# Designing a minibinder against a cystatin domain of kininogen-1

A tryptophan, the only one in the target sequence, marks this site on a cystatin-type domain of human kininogen-1. The site also includes a strand that mixes hydrophobic and charged side chains, and part of the N-terminal helix.

Target sequence: CNDKDLFKAVDAALKKYNSQNQSNNQFVLYRITEATKTVGSDTFYSFKYEIKEGDCPVQSGKTWQDCEYKDAAKAATGECTATVGKRSSTKFSVATQTCQITPAE

Starting minibinder, 73 residues: NSKPPFFFFEYEDYTKNSKRARIFLKIVQNNIKQLESEGFKDEAFLEKAKDKVEEIERTIKELEAKEAAAASN

Backbone model:
Amino acid sequence: CNDKDLFKAVDAALKKYNSQNQSNNQFVLYRITEATKTVGSDTFYSFKYEIKEGDCPVQSGKTWQDCEYKDAAKAATGECTATVGKRSSTKFSVATQTCQITPAE
Amino acid sequence: NSKPPFFFFEYEDYTKNSKRARIFLKIVQNNIKQLESEGFKDEAFLEKAKDKVEEIERTIKELEAKEAAAASN
């Protein structure tokens, strides 16, 4: 498995999620739980990942990689599934993504 | 928990600067903490994960030294 490309695929999925979500803060990657790579005419990555609410506003100009996690008692969490296609060494296209968010109590 | 998470992926970009390395360190540490809290018992895997933490910490020290030197020039 090309782990460098897997991380790029996860980064693309999470950035797309953060660009579309209605939360005030970006979510930060917590862990990747499952991943598969399918190679054919195109390469696709299918994976599950967990996210936690970070301390950066979505309009801060930062990416999720620049954010700290919020305090656990106040942080929303999420479980996501995505499929991402590799278009080039630098371009990854998110084909599908769904996330299930659990709000902070 | 019979199946370890995917946190040993190679993220070469974490060596780009200390901020990126610190975020990657937190991701790895979060996975270790979660595994331990869930009673994950594969000691060899946990040892490898903790070795990765030490590697990233050394990388952070090197990056911060380079960044401090560059800021002085």

All structures and outcomes here are computed, so each verdict is a prediction and none is a measured affinity.

At the start, the binder's first helix sets I27 against target L29 and that tryptophan, W64, with binder N30 and N31 along the target strand. The binder's N-terminal loop reaches target K4, L6 and F7. Each trial makes substitutions in the working design, the best binder so far, and is compared with it.

## Trial 1: D13->E

Under D13->E, predicted affinity hardly moves. Binder D13 is a loop residue with no stable target contact, and the variant cannot be placed reliably enough to say what the longer acid does. The starting sequence remains the working design.

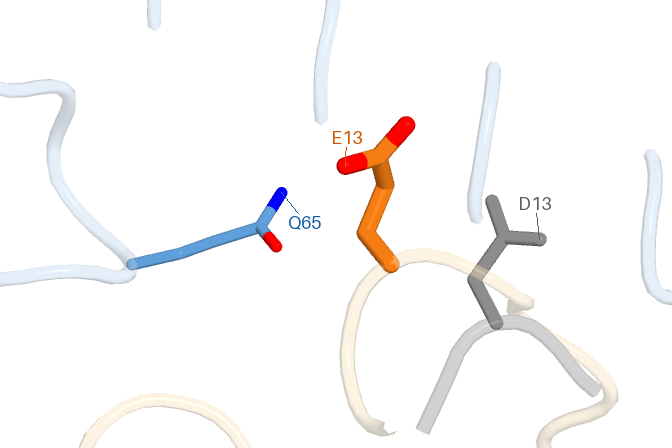
D13->E near target Q65, with the old side chain in gray, the new one in orange and the target's residues in blue. Dashes in these pictures mark polar contacts in a single prediction; the text goes by what most predictions agree on, which may be fewer bonds.

## Trial 2: P4->Y

The change is P4->Y, and the computed verdict is roughly neutral for binding. The loop proline has no consistent partner, whereas tyrosine lies against target C1, hydrogen-bonds to its backbone and pairs main chains with target I32. The binder shifts, however, and its F6 leaves target L6 and A35, so gains and losses may cancel. The substitution is not kept.

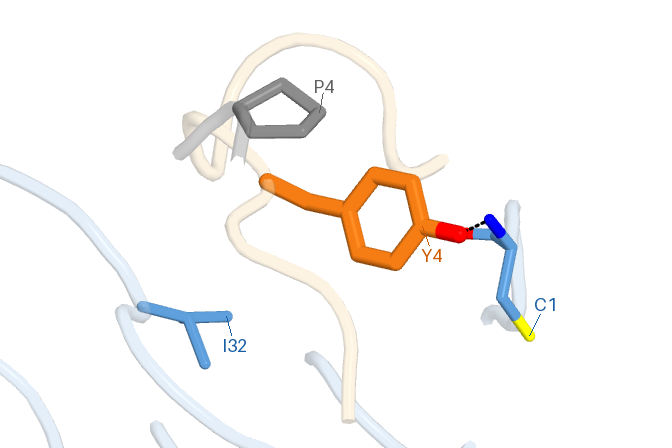
P4->Y with target C1 and I32, the old binder superimposed on the new pose.

## Trial 3: R20->S

R20->S in the first helix is predicted to disfavor binding. The arginine rests on target Q65 and hydrogen-bonds to it, while the serine variant has no dependable placement. Serine is probably too short to span that gap, and R20 stays.

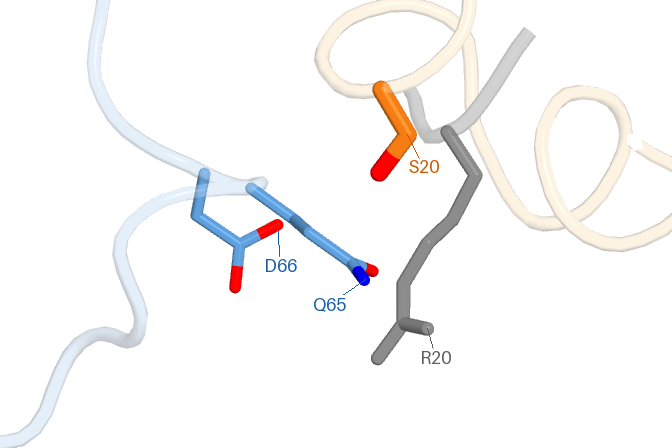
R20->S with target Q65 and D66.

## Trial 4: P4->Y, I23->L, K33->E

With P4->Y, I23->L and K33->E together, predicted affinity rises sharply. On the helix, I23 only grazes target Q65 and C67, but leucine settles against target V28, W64, Q65 and Y69. Binder N30 and N31 also gain hydrogen bonds to target R31 and I32. The new Y4 merely brushes target A35, and binder position 33 has no lasting contact before or after.

Leucine branches farther from the backbone than isoleucine, which may suit this largely hydrophobic patch. That is the likeliest explanation, although the trial does not isolate it. All three substitutions enter the working design.

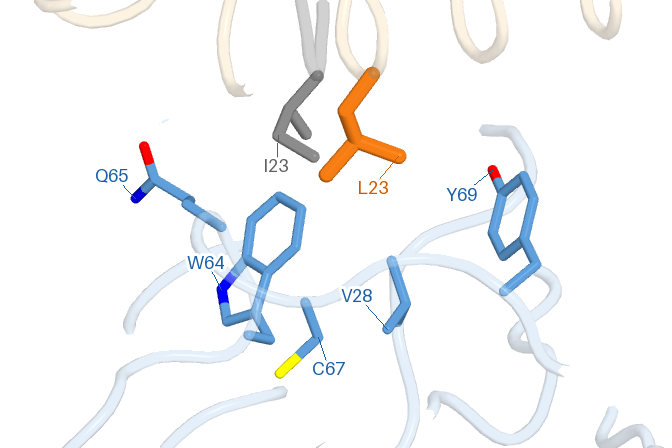
I23->L among target V28, W64, Q65, C67 and Y69.

## Trial 5: Y11->N

For Y11->N, the modelled verdict is slightly stabilizing for binding. The loop tyrosine touches target F7 and Q65 and hydrogen-bonds to the latter. Asparagine keeps only the F7 contact, but neighboring binder E12 gains a salt bridge to target K4. A smaller residue may let the loop sit better, and N11 is carried forward.

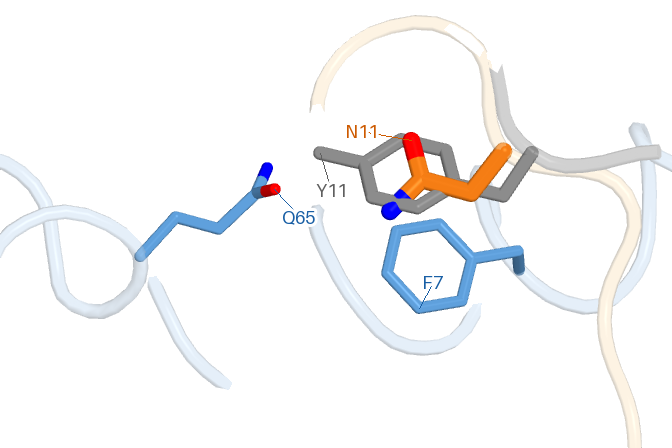
Y11->N with target F7 and Q65.

## Trial 6: F6->R, N11->F, F24->Y

F6->R, N11->F and F24->Y together have little predicted influence on binding. The new F11 reaches beyond target F7 to W64 and Q65. Meanwhile, R6 gives up the phenylalanine's packing against target I32 and A35, and helix residue 24 loses target F7 as the binder shifts. Hydrophobic contact seems to be traded from one place to another, and the set is dropped.

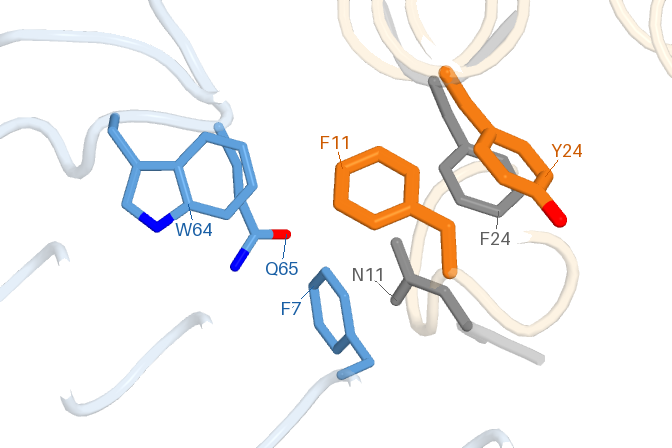
N11->F and F24->Y with target F7, W64 and Q65.

## Trial 7: Y4->I, E12->Q, N30->W

Under Y4->I, E12->Q and N30->W, predicted affinity falls steeply. The binder moves, position 4 loses its main-chain hydrogen bond to target A35, and neutral Q12 loses the salt bridge to target K4. Tryptophan still lies against target Y30 and R31, but without the hydrogen bonds N30 makes to both. Any of these polar losses could contribute, and none of the substitutions is kept.

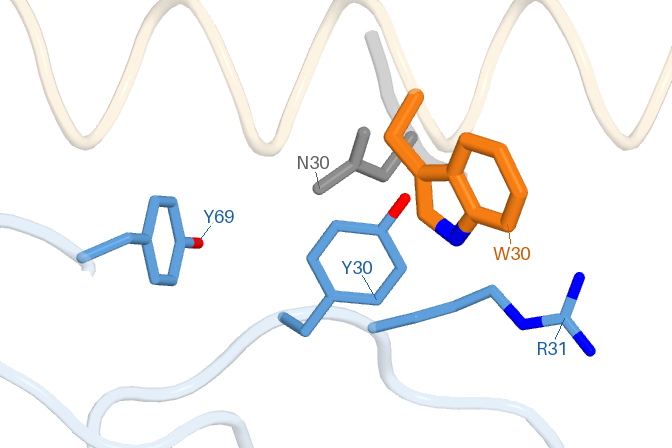
N30->W with target Y30, R31 and Y69.

## Trial 8: N30->E

For N30->E alone, the computed verdict is strongly destabilizing for binding. Glutamate looks attractive, forming a salt bridge with target R31 and a hydrogen bond with target Y30. Yet the backbone hydrogen bonds at this position disappear, binder I27 loses target W64, and binder F24 loses target F7.

An asparagine amide can donate a hydrogen bond to a backbone carbonyl, which a carboxylate cannot. That short link plausibly helps seat the whole helix, and N30 stays.

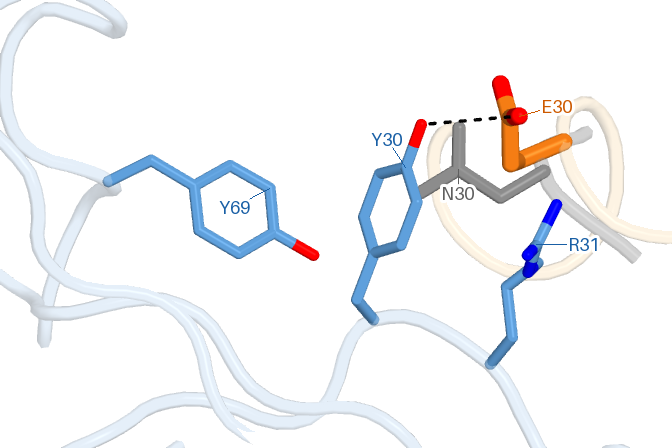
N30->E with target Y30, R31 and Y69.

## Trial 9: D13->E, Q34->F

D13->E in the loop and Q34->F in the helix together favor binding in the prediction. Glutamate rests against target Q65, which aspartate scarcely reaches. Phenylalanine meets the same target residues as glutamine, R31 and T33, perhaps covering their nonpolar portions better.

D13->E was neutral in trial 1, which hints at F34, but the background differs and the credit remains uncertain. Both join the working design.

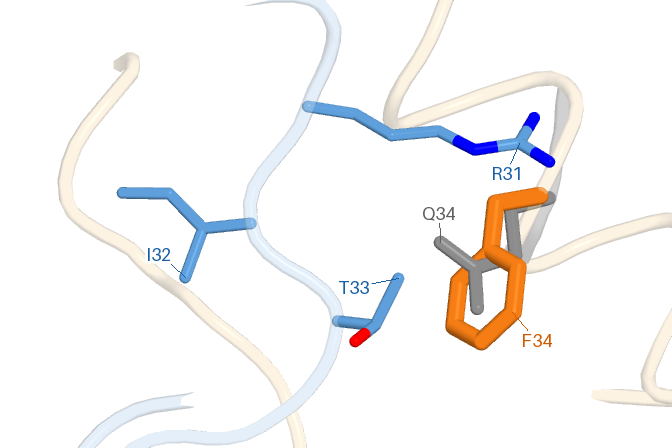
Q34->F with target R31, I32 and T33.

## Trial 10: K26->I, N30->E, N31->Y

With K26->I, N30->E and N31->Y, expected affinity slips slightly. In a shifted pose, I26 keeps target Y69 and adds target Y30. Binder E30 again exchanges the bond to the target backbone for a salt bridge with R31, and binder Y31 leans on target I32 without the asparagine's hydrogen bond.

The penalty is milder than in trial 8, so the new packing or the changed background may compensate in part. The working design is unchanged.

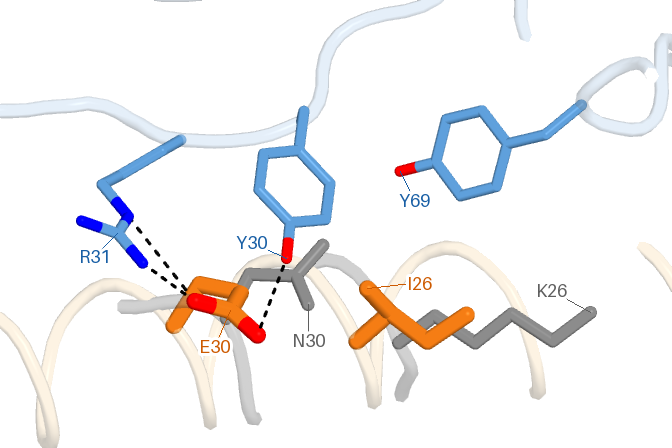
N30->E and K26->I with target Y30, R31 and Y69.

## Trial 11: N11->Y, N30->D

The changes are N11->Y and N30->D, and the predicted verdict is strongly destabilizing for binding. Tyrosine regains its hydrogen bond to target Q65. Aspartate still touches target Y30, but loses the bond to its backbone and the contact with target R31, and the binder shifts.

Tyrosine and asparagine differed only slightly in trial 5, so suspicion falls on D30, which has asparagine's shape without its side-chain donor. Neither substitution is kept.

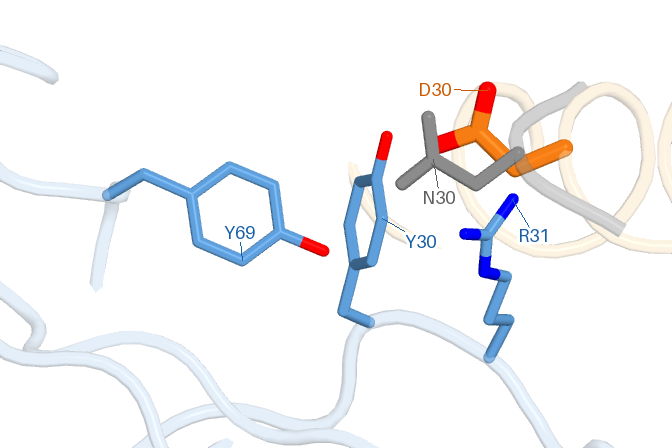
N30->D with target Y30, R31 and Y69.

## Trial 12: P5->I, N30->D, N31->L

P5->I, N30->D and N31->L are predicted to disfavor binding heavily. Loop residue P5 has no regular partner, while the two asparagines hydrogen-bond to the target backbone at Y30 and I32. The variant's position is too uncertain to interpret, though removing both amides is a plausible cause. The set is discarded.

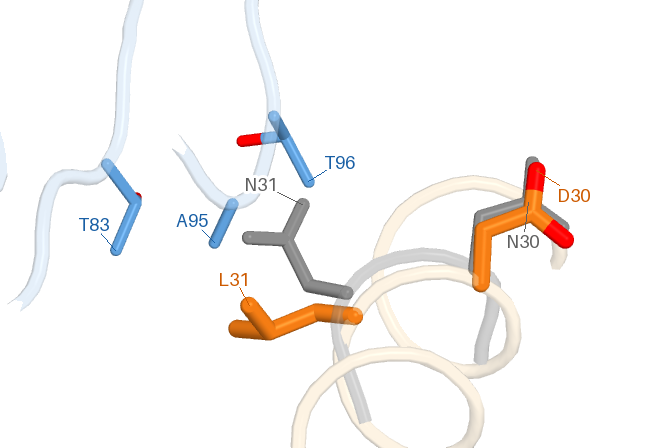
N31->L and N30->D with target T83, A95 and T96, the old binder superimposed on the new pose.

## Trial 13: S2->I, K3->V

Under S2->I and K3->V, computed affinity stays about level. Both original residues only skim the target strand around A35. Binder I2 gains a main-chain hydrogen bond with target K37, V3 remains peripheral, and binder F24 loses target F7. The new hydrophobic side chains appear to find little to bury against, and the pair is not retained.

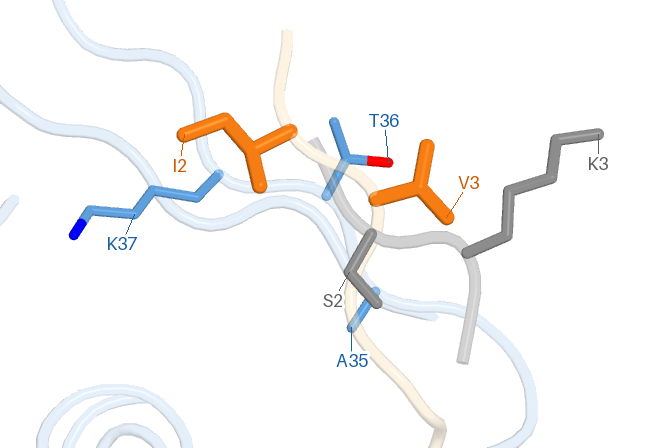
S2->I and K3->V with target A35, T36 and K37, the old binder overlaid on the new pose.

## Trial 14: R20->N, L23->E, F34->R

For R20->N, L23->E and F34->R, the modelled verdict is severely destabilizing for binding. In the working design, R20 hydrogen-bonds to target T63 and forms a salt bridge with target D66, L23 occupies the patch at target W64, and F34 covers target R31 and T33.

The variant has no trustworthy pose. Shortening the arginine, putting an acid in a hydrophobic patch and adding positive charge beside target R31 could each hurt. None is carried forward.

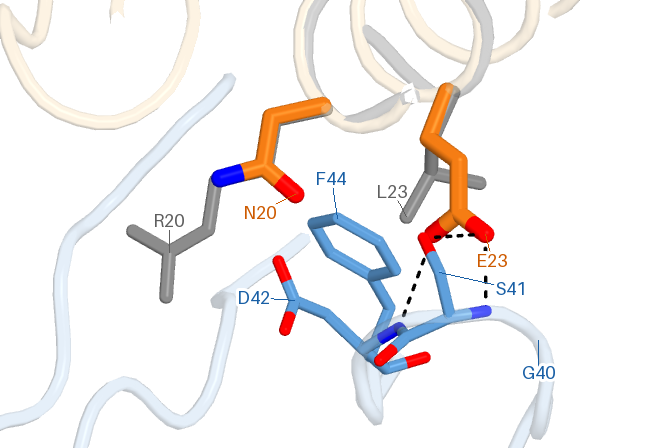
L23->E and R20->N with target G40, S41, D42 and F44, the old binder overlaid on the new pose.

## Trial 15: L23->I, F34->R

L23->I and F34->R within the helix are expected to disfavor binding. As the binder shifts, isoleucine keeps target V28 and Y69 but loses W64 and Q65. Arginine hydrogen-bonds to the target backbone at I32 and T33, yet brings its charge close to target R31. Poorer packing and repulsion are both plausible and cannot be separated here. L23 and F34 stay.

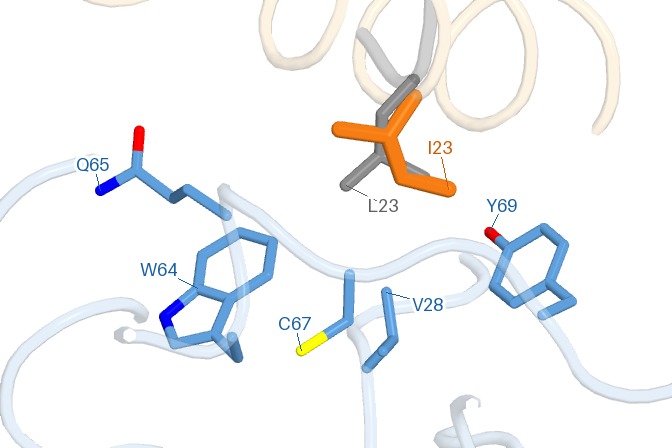
L23->I among target V28, W64, Q65, C67 and Y69.

## Trial 16: S2->Y, F7->V, E10->F

With S2->Y, F7->V and E10->F in the binder's loop, predicted affinity is essentially unmoved. Tyrosine gains a hydrogen bond to target D3 and contact with K37. Valine keeps target I32 but loses L6, and position 10 switches from target K4 to N2. The loop seems to exchange comparable contacts, and the working design stands.

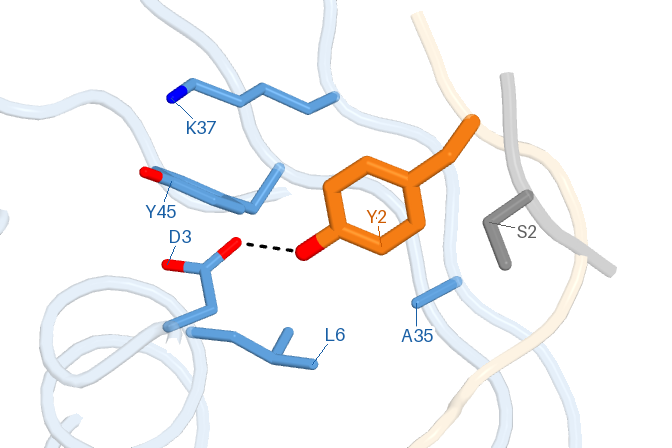
S2->Y with target D3, L6, A35, K37 and Y45.

## Trial 17: P5->Y

For P5->Y, the computed verdict is about neutral for binding. Proline has no persistent target contact, and tyrosine only brushes target T33. Elsewhere, binder K3 gains a salt bridge to target E34 while binder E10, E13 and F24 lose contacts, which may even out. Proline stays.

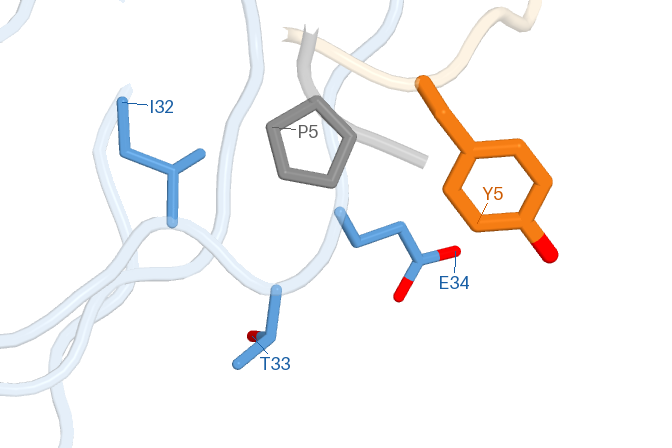
P5->Y with target I32, T33 and E34.

## Trial 18: F40->Y

F40->Y has no clear influence on predicted binding. Neither ring engages the target from this loop position, so the added hydroxyl has no evident partner there. Binder F8 picks up contacts at the target's N-terminus without apparent benefit, and the substitution is not kept.

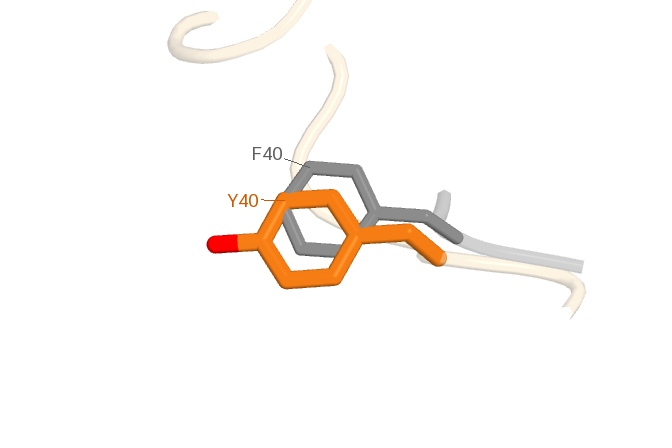
F40->Y, with no target residue near enough to draw.

## The final design and what this target wants

The best design overall comes from trial 9 and carries P4->Y, Y11->N, D13->E, I23->L, K33->E and Q34->F. Its predicted binding is far better than that of the start, with moderate confidence in the modelled interface.

Final sequence: NSKYPFFFFENEEYTKNSKRARLFLKIVQNNIEFLESEGFKDEAFLEKAKDKVEEIERTIKELEAKEAAAASN

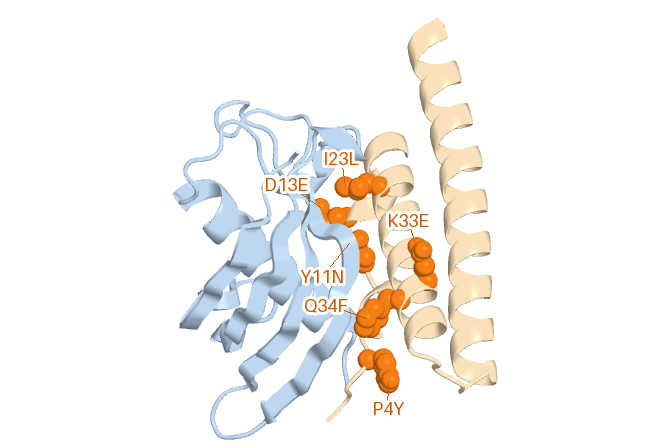
The final complex, with the target in pale blue, the binder in pale orange and side chains that differ from the start as orange spheres.

The predictions favor an interface carried by the binder's first helix. Its hydrophobic center is L23 against target V28, W64 and Y69, alongside I27 on target L29 and W64. On one side, they favor a long, positive R20 reaching target T63, Q65 and D66. On the other, they favor short amides bonded to the target backbone, most clearly N30 and less certainly N31, followed by an uncharged ring at 34 over target R31 and T33.

In the binder's loop, the predictions lean slightly toward a small N11, with acidic E12 paired to target K4 and E13 reaching target Q65. Extra bulk near the binder's N-terminus brings no clear computed gain on its own.

The predictions argue against an acid at binder position 30, even one that forms a salt bridge, and against shortening R20. From combined substitutions only, they also caution against tryptophan at 30, isoleucine or glutamate at 23, and arginine at 34 beside target R31.